# Interface edits in a minibinder against the exodeoxyribonuclease VII small subunit

The target was the exodeoxyribonuclease VII small subunit from Limnobacter.

Target sequence: MTDTSHSANDAQEMSQPASFEQALTELEALVDKMDAPGVGLDQLLADYKRGAALVKYCKGRLSVIRDEVAKIDAELGDEPSSDRG

Starting minibinder sequence: SEEQEELDDKELERLLEKLLNAKPSEIRDVLAEFRDFVRRVGNPPVDIAVKYAGKALEKGVPGYVLASVFAEITMALRKHKENALKGNAQ

All structures and binding effects described here were predicted by computation, and none was measured.

## Binder helices 3 and 4

The first mutant carried the binder edit D47E, which appeared to leave predicted affinity far below that of the parent (the best design so far, here the starting sequence). In the parent, Asp47 of helix 3 lay against target Lys59 and formed a salt bridge with it. The mutant could not be placed reliably on the target. Glutamate keeps the negative charge but adds a methylene group, so side-chain reach may have mattered here, beyond charge alone.

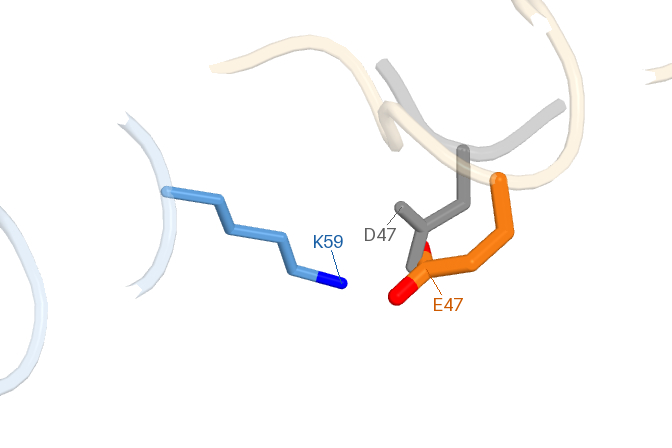
D47E beside target Lys59, overlaid on the parent's pose, with the old side chain gray, the new one orange and target residues blue. Only one of the repeated predictions is pictured each time, with dashes for its possible hydrogen bonds; the text follows the consensus of the predictions, so the two can differ.

V50A and A67P together likely disfavored complex formation in the model. Binder Val50 had nestled against target Tyr48, Ala52 and Val55, with a backbone hydrogen bond to Tyr48, whereas alanine only grazed Tyr48 and Val55. In helix 4, binder Pro67 kept the alanine's contacts with target Met34 and Asp35 but lost Val31. Binder Ala53 and Leu57 also lost target Tyr48, and binder Val46 lost target Lys59. Looser packing along helix 3 or helical strain from proline could each have contributed.

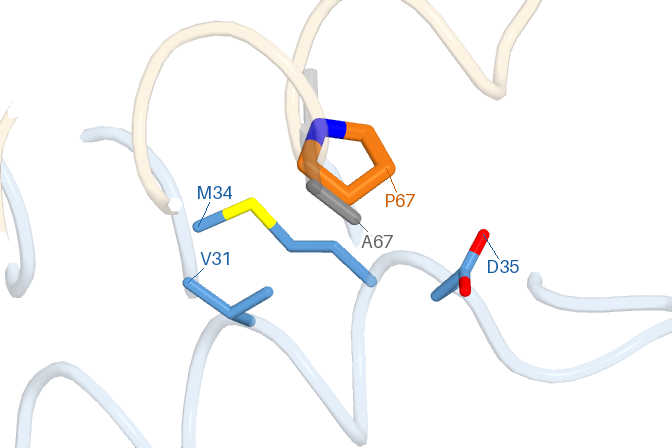
A67P with target Val31, Met34 and Asp35.

With K81Y swapped in, the binder ended up with about the same predicted affinity as the parent, and the edit was not kept. Lys81, in binder helix 4, had rested on target Phe20 and formed a salt bridge with target Glu21. Tyrosine touched both and reached target Ile65, while binder Leu77 lost target Leu24. The ring's broader packing may have offset the lost salt bridge, or the bridge may have contributed little.

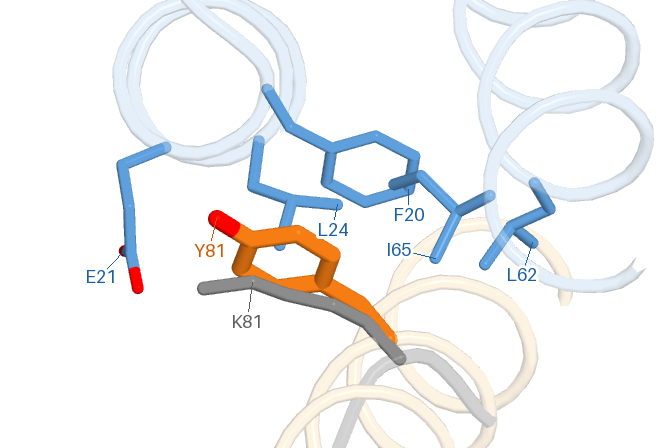
K81Y among target Phe20, Glu21, Leu24, Leu62 and Ile65.

A53G with Y64R probably left the binder holding the target far less tightly, according to the prediction. In the parent, Ala53 of helix 3 sat against target Tyr48, and Tyr64 of helix 4 only brushed target Met34 and Asp35. No dependable complex emerged for the mutant. Glycine removes a packing methyl group and tends to destabilize helices, while arginine replaces an aromatic ring with a flexible, charged chain. Their effects could not be separated.

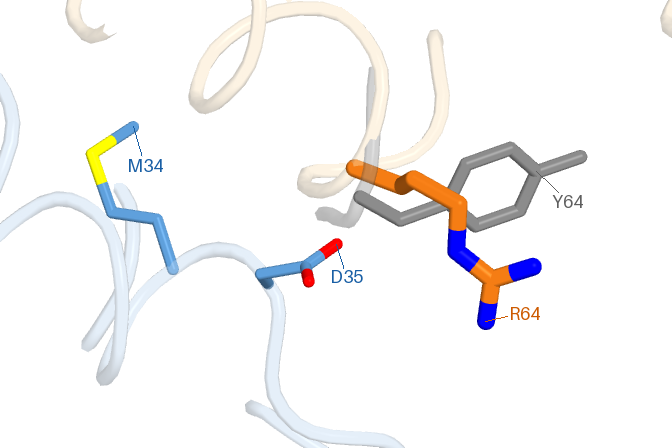
Y64R near target Met34 and Asp35.

The L77I mutant was predicted to bind far less avidly than the parent. Binder Leu77, in helix 4, had fitted against target Leu24 and Cys58, and with isoleucine the binding geometry became uncertain. The two residues match in size and are similarly hydrophobic, which pointed to shape as the cause. Isoleucine branches next to the backbone, where it may have crowded the helix or fitted this patch poorly.

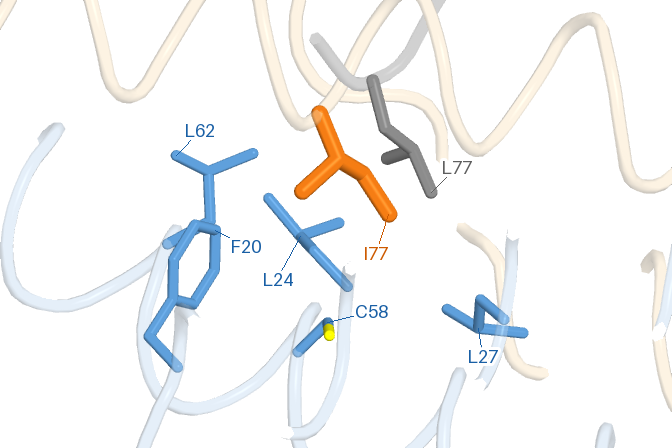
L77I among target Phe20, Leu24, Leu27, Cys58 and Leu62.

It seemed that I73Y with T74K left computed affinity much lower. In the parent's helix 4, Ile73 met target Val55 and Thr74 met target Leu27, but the mutant had no trustworthy bound arrangement. A bulky tyrosine may have overfilled the space beside the valine, and lysine would have brought a charge up to a nonpolar leucine. Either could account for the result.

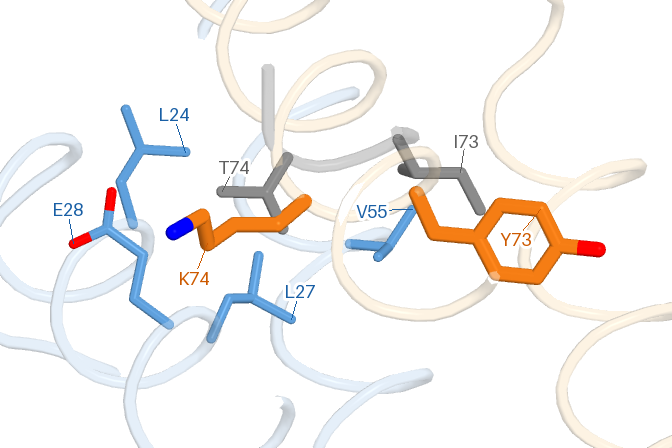
I73Y and T74K overlaid on the parent's pose, with target Leu24, Leu27, Glu28 and Val55.

K51M with L66V was predicted to disfavor complex formation strongly. Binder Lys51, in helix 3, had made no consistent contact with the target, whereas binder Leu66, in helix 4, had leaned on target Met34. The mutant's position on the target was unresolved. The shorter, beta-branched valine may have withdrawn useful hydrophobic surface, although an effect of K51M on the binder's own fold could not be excluded.

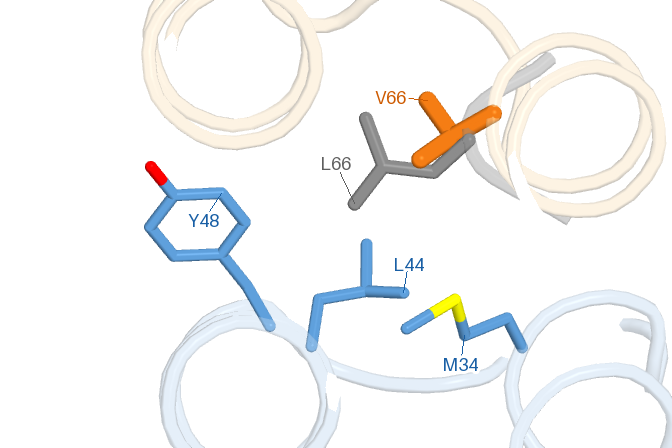
L66V overlaid on the parent's pose, with target Met34, Leu44 and Tyr48.

Swapping in F70M gave a weaker binder in the model. Phe70, in binder helix 4, had spanned target Leu27, Met34, Tyr48 and Gly51. Methionine reached much the same set, exchanging target Met34 for Val31. Elsewhere, binder Leu57 lost target Tyr48 and binder Leu77 lost target Leu24. A flat, rigid ring presumably filled the space over the target glycine, and supported the surrounding packing, better than a flexible chain did.

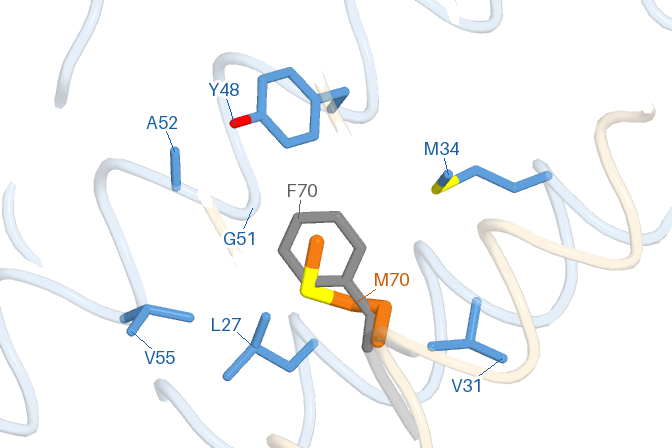
F70M surrounded by target residues including Leu27, Val31, Met34, Tyr48 and Gly51.

A67L with N88F probably left the modelled binder attached far less tightly, so the starting sequence remained the parent. Binder Ala67 had been tucked against target Val31, Met34 and Asp35, and binder Asn88, in the terminal loop, had touched target Val69. The mutant yielded no credible complex. Leucine may have been too large for the alanine's site, but the new aromatic ring in the loop could also have been responsible.

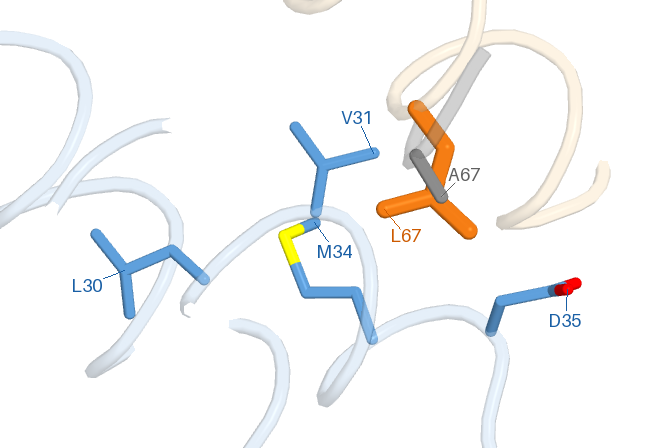
A67L with target Leu30, Val31, Met34 and Asp35.

## The loops flanking binder helix 3

The P44A mutant was expected to bind more avidly than the parent, and it became the new parent. Binder position 44 lay in the loop before helix 3, and neither proline nor alanine made lasting contact with the target. The contacts therefore did not explain the gain. One possibility is that releasing proline's backbone restraint let the adjoining helix settle more favorably.

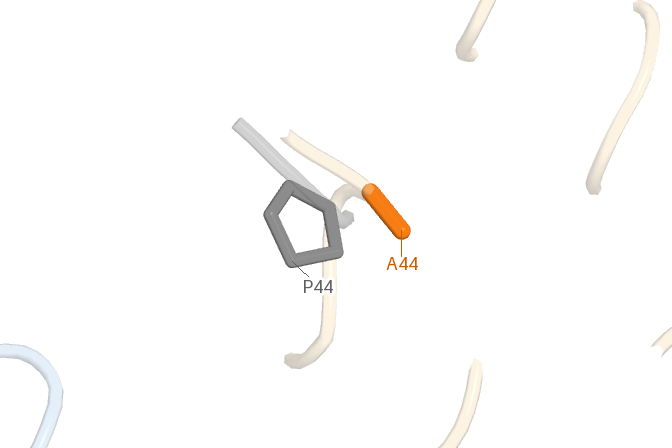
P44A, with no target residue near enough to be drawn.

Adding P45D and V61L appeared to leave predicted affinity higher again, and both edits were carried forward with P44A. Binder Pro45 had no persistent target contact, whereas Asp45 lightly touched target Lys59. In the loop after helix 3, binder Val61 had skimmed target Leu44, but Leu61 made no regular contact. Binder Leu66 gained target Tyr48, and binder Phe70 lost target Leu27. Extra negative charge near target Lys59 or a change in loop geometry may have helped, but neither edit was tested alone.

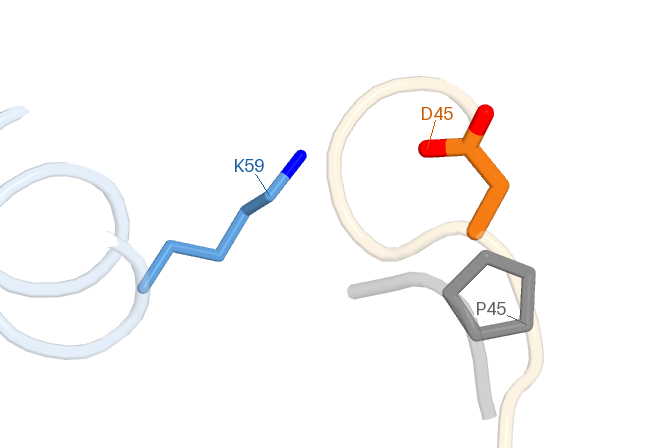
P45D beside target Lys59.

## The helical face and its edges

L57V with K81E likely left complex formation unaffected in the model, and the parent was retained. Binder Leu57, in helix 3, had covered target Leu44, Leu45 and Tyr48, and valine gave up Leu44. Binder Glu81 still met target Phe20 but lost the contact that lysine made with target Leu62 in this parent. It also replaced the salt bridge to target Glu21 with a like-charge approach, while binder Leu66 gained target Met34. Together with K81Y, this suggested that the bridge was dispensable.

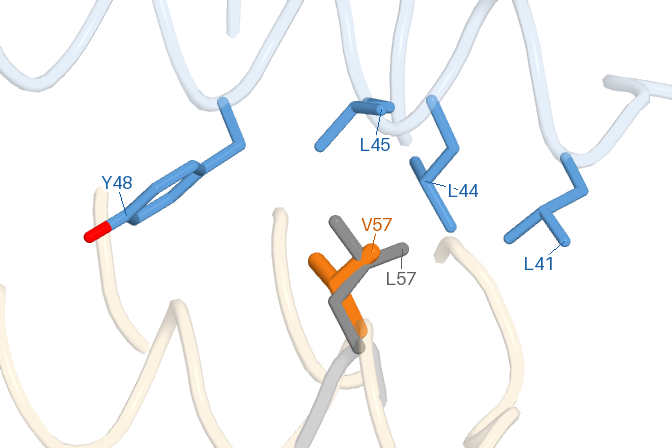
L57V with target Leu41, Leu44, Leu45 and Tyr48.

With Y64W and A71E swapped into helix 4, the binder was computed to bind much like the parent, and neither edit was kept. Tryptophan at binder position 64 made only glancing contact with target Met34 and Asp35, as tyrosine had. Binder Glu71 preserved the alanine's contact with target Val31. Binder Leu66 lost target Tyr48 and binder Thr74 lost target Leu27, with no evident net cost. Both edited sites may have been open enough to solvent to accommodate these larger side chains.

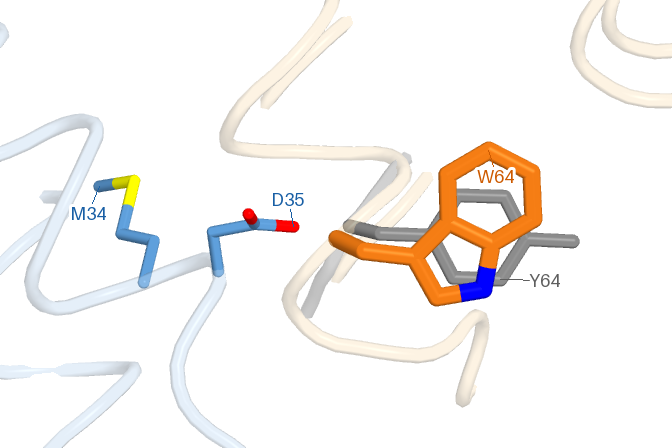
Y64W near target Met34 and Asp35.

A67G with L85V probably left predicted binding just as tight, so the parent was unchanged. Binder Gly67 only grazed target Val31, Met34 and Asp35, against which alanine had sat closely. Late in helix 4, valine at binder position 85 lost the leucine's faint contact with target Ile65. Meanwhile, target Met34 gained a backbone-to-backbone hydrogen bond with binder Tyr64 and contact with binder Leu66, which may have compensated. Since the proline and leucine mutants had fared worse, binder position 67 seemed to suit small residues, although each of those tests, like this one, included another edit.

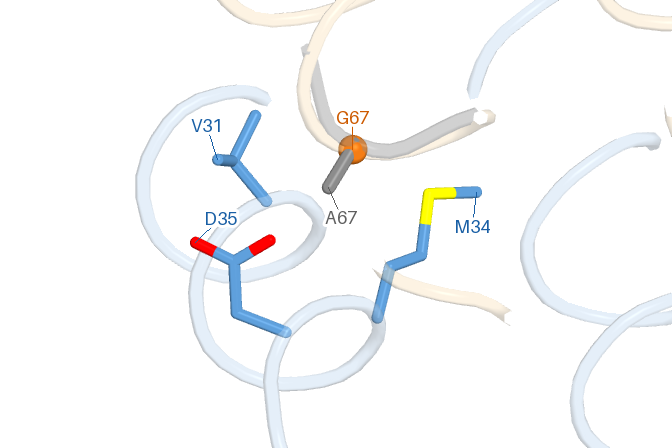
A67G with target Val31, Met34 and Asp35.

The mutant combining L77R and A84D was predicted to bind far less avidly than the parent. In the parent's helix 4, Leu77 rested against target Cys58, and Ala84 lay just within reach of target Ile65, Arg66 and Val69. No reliable placement was found for the mutant. Arginine would have put a long, charged chain into a nonpolar patch where even isoleucine was poorly tolerated. Aspartate, a weak helix former, may have added to the loss.

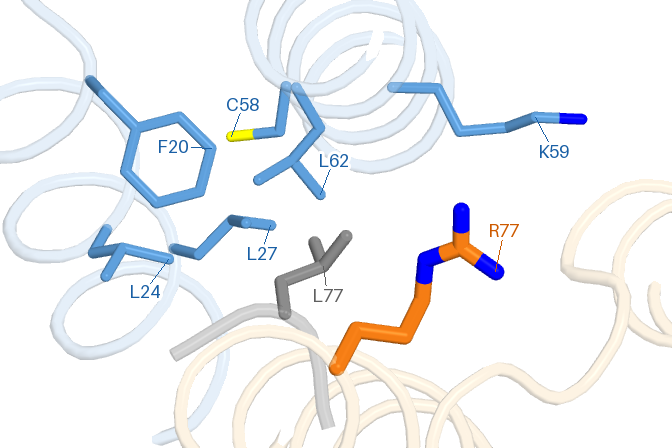
L77R overlaid on the parent's pose, with target residues including Leu24, Cys58 and Leu62.

G54A seemed to leave computed affinity where it was, and it was not carried forward. Binder Gly54, in helix 3, had hardly reached target Tyr48, whereas alanine set its methyl group against that residue. At the same time, binder Leu66 lost its contacts with target Leu44 and Tyr48. The edit apparently redistributed packing around the tyrosine without a net benefit.

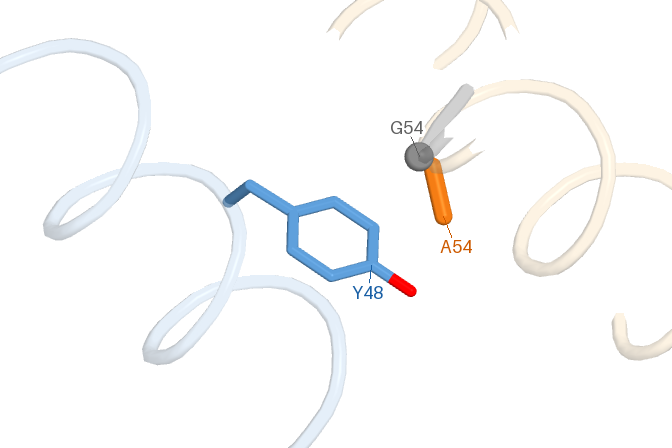
G54A beside target Tyr48.

## The complete interface

The best design carried P44A, P45D and V61L, all in loops, and was predicted to bind far better than the starting sequence. Its interface was modelled with confidence.

Final minibinder sequence: SEEQEELDDKELERLLEKLLNAKPSEIRDVLAEFRDFVRRVGNADVDIAVKYAGKALEKGLPGYVLASVFAEITMALRKHKENALKGNAQ

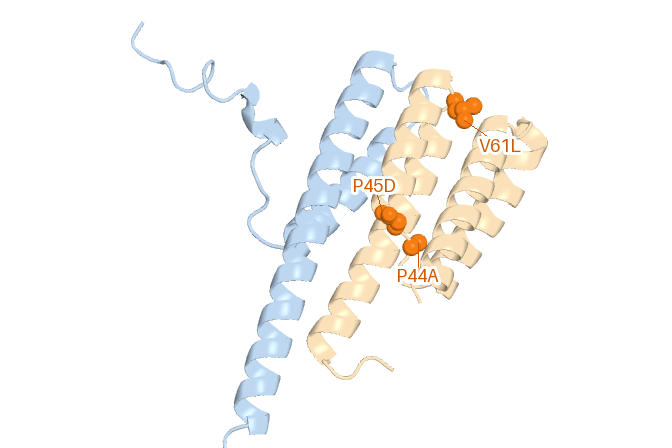
The whole final complex, with the target pale blue, the binder pale orange and the side chains changed by P44A, P45D and V61L as orange spheres.

The predictions favored a closely fitted hydrophobic face on two binder helices. On helix 3, Val46, Val50, Ala53 and Leu57 covered the target surface around Leu44, Leu45, Tyr48 and Val55. On helix 4, single edits supported an aromatic ring at position 70, facing target Tyr48 and Gly51, and leucine at position 77, facing target Cys58. Paired edits gave less direct support for keeping binder Val50, Ala53, Leu66, Ile73 and Thr74, with a small residue at position 67.

Among the charged contacts, the predictions favored the short aspartate at binder position 47 opposite target Lys59, whereas binder position 81 tolerated lysine, tyrosine or glutamate. The predicted gains came from the binder's loops, with alanine at position 44 and the combination of Asp45 and Leu61. The changes to avoid, on this evidence, were lengthening binder Asp47, reshaping Leu77 and replacing the Phe70 ring with a flexible chain, and probably also bringing bulk, charge or proline into the tightly packed middle of the helical face.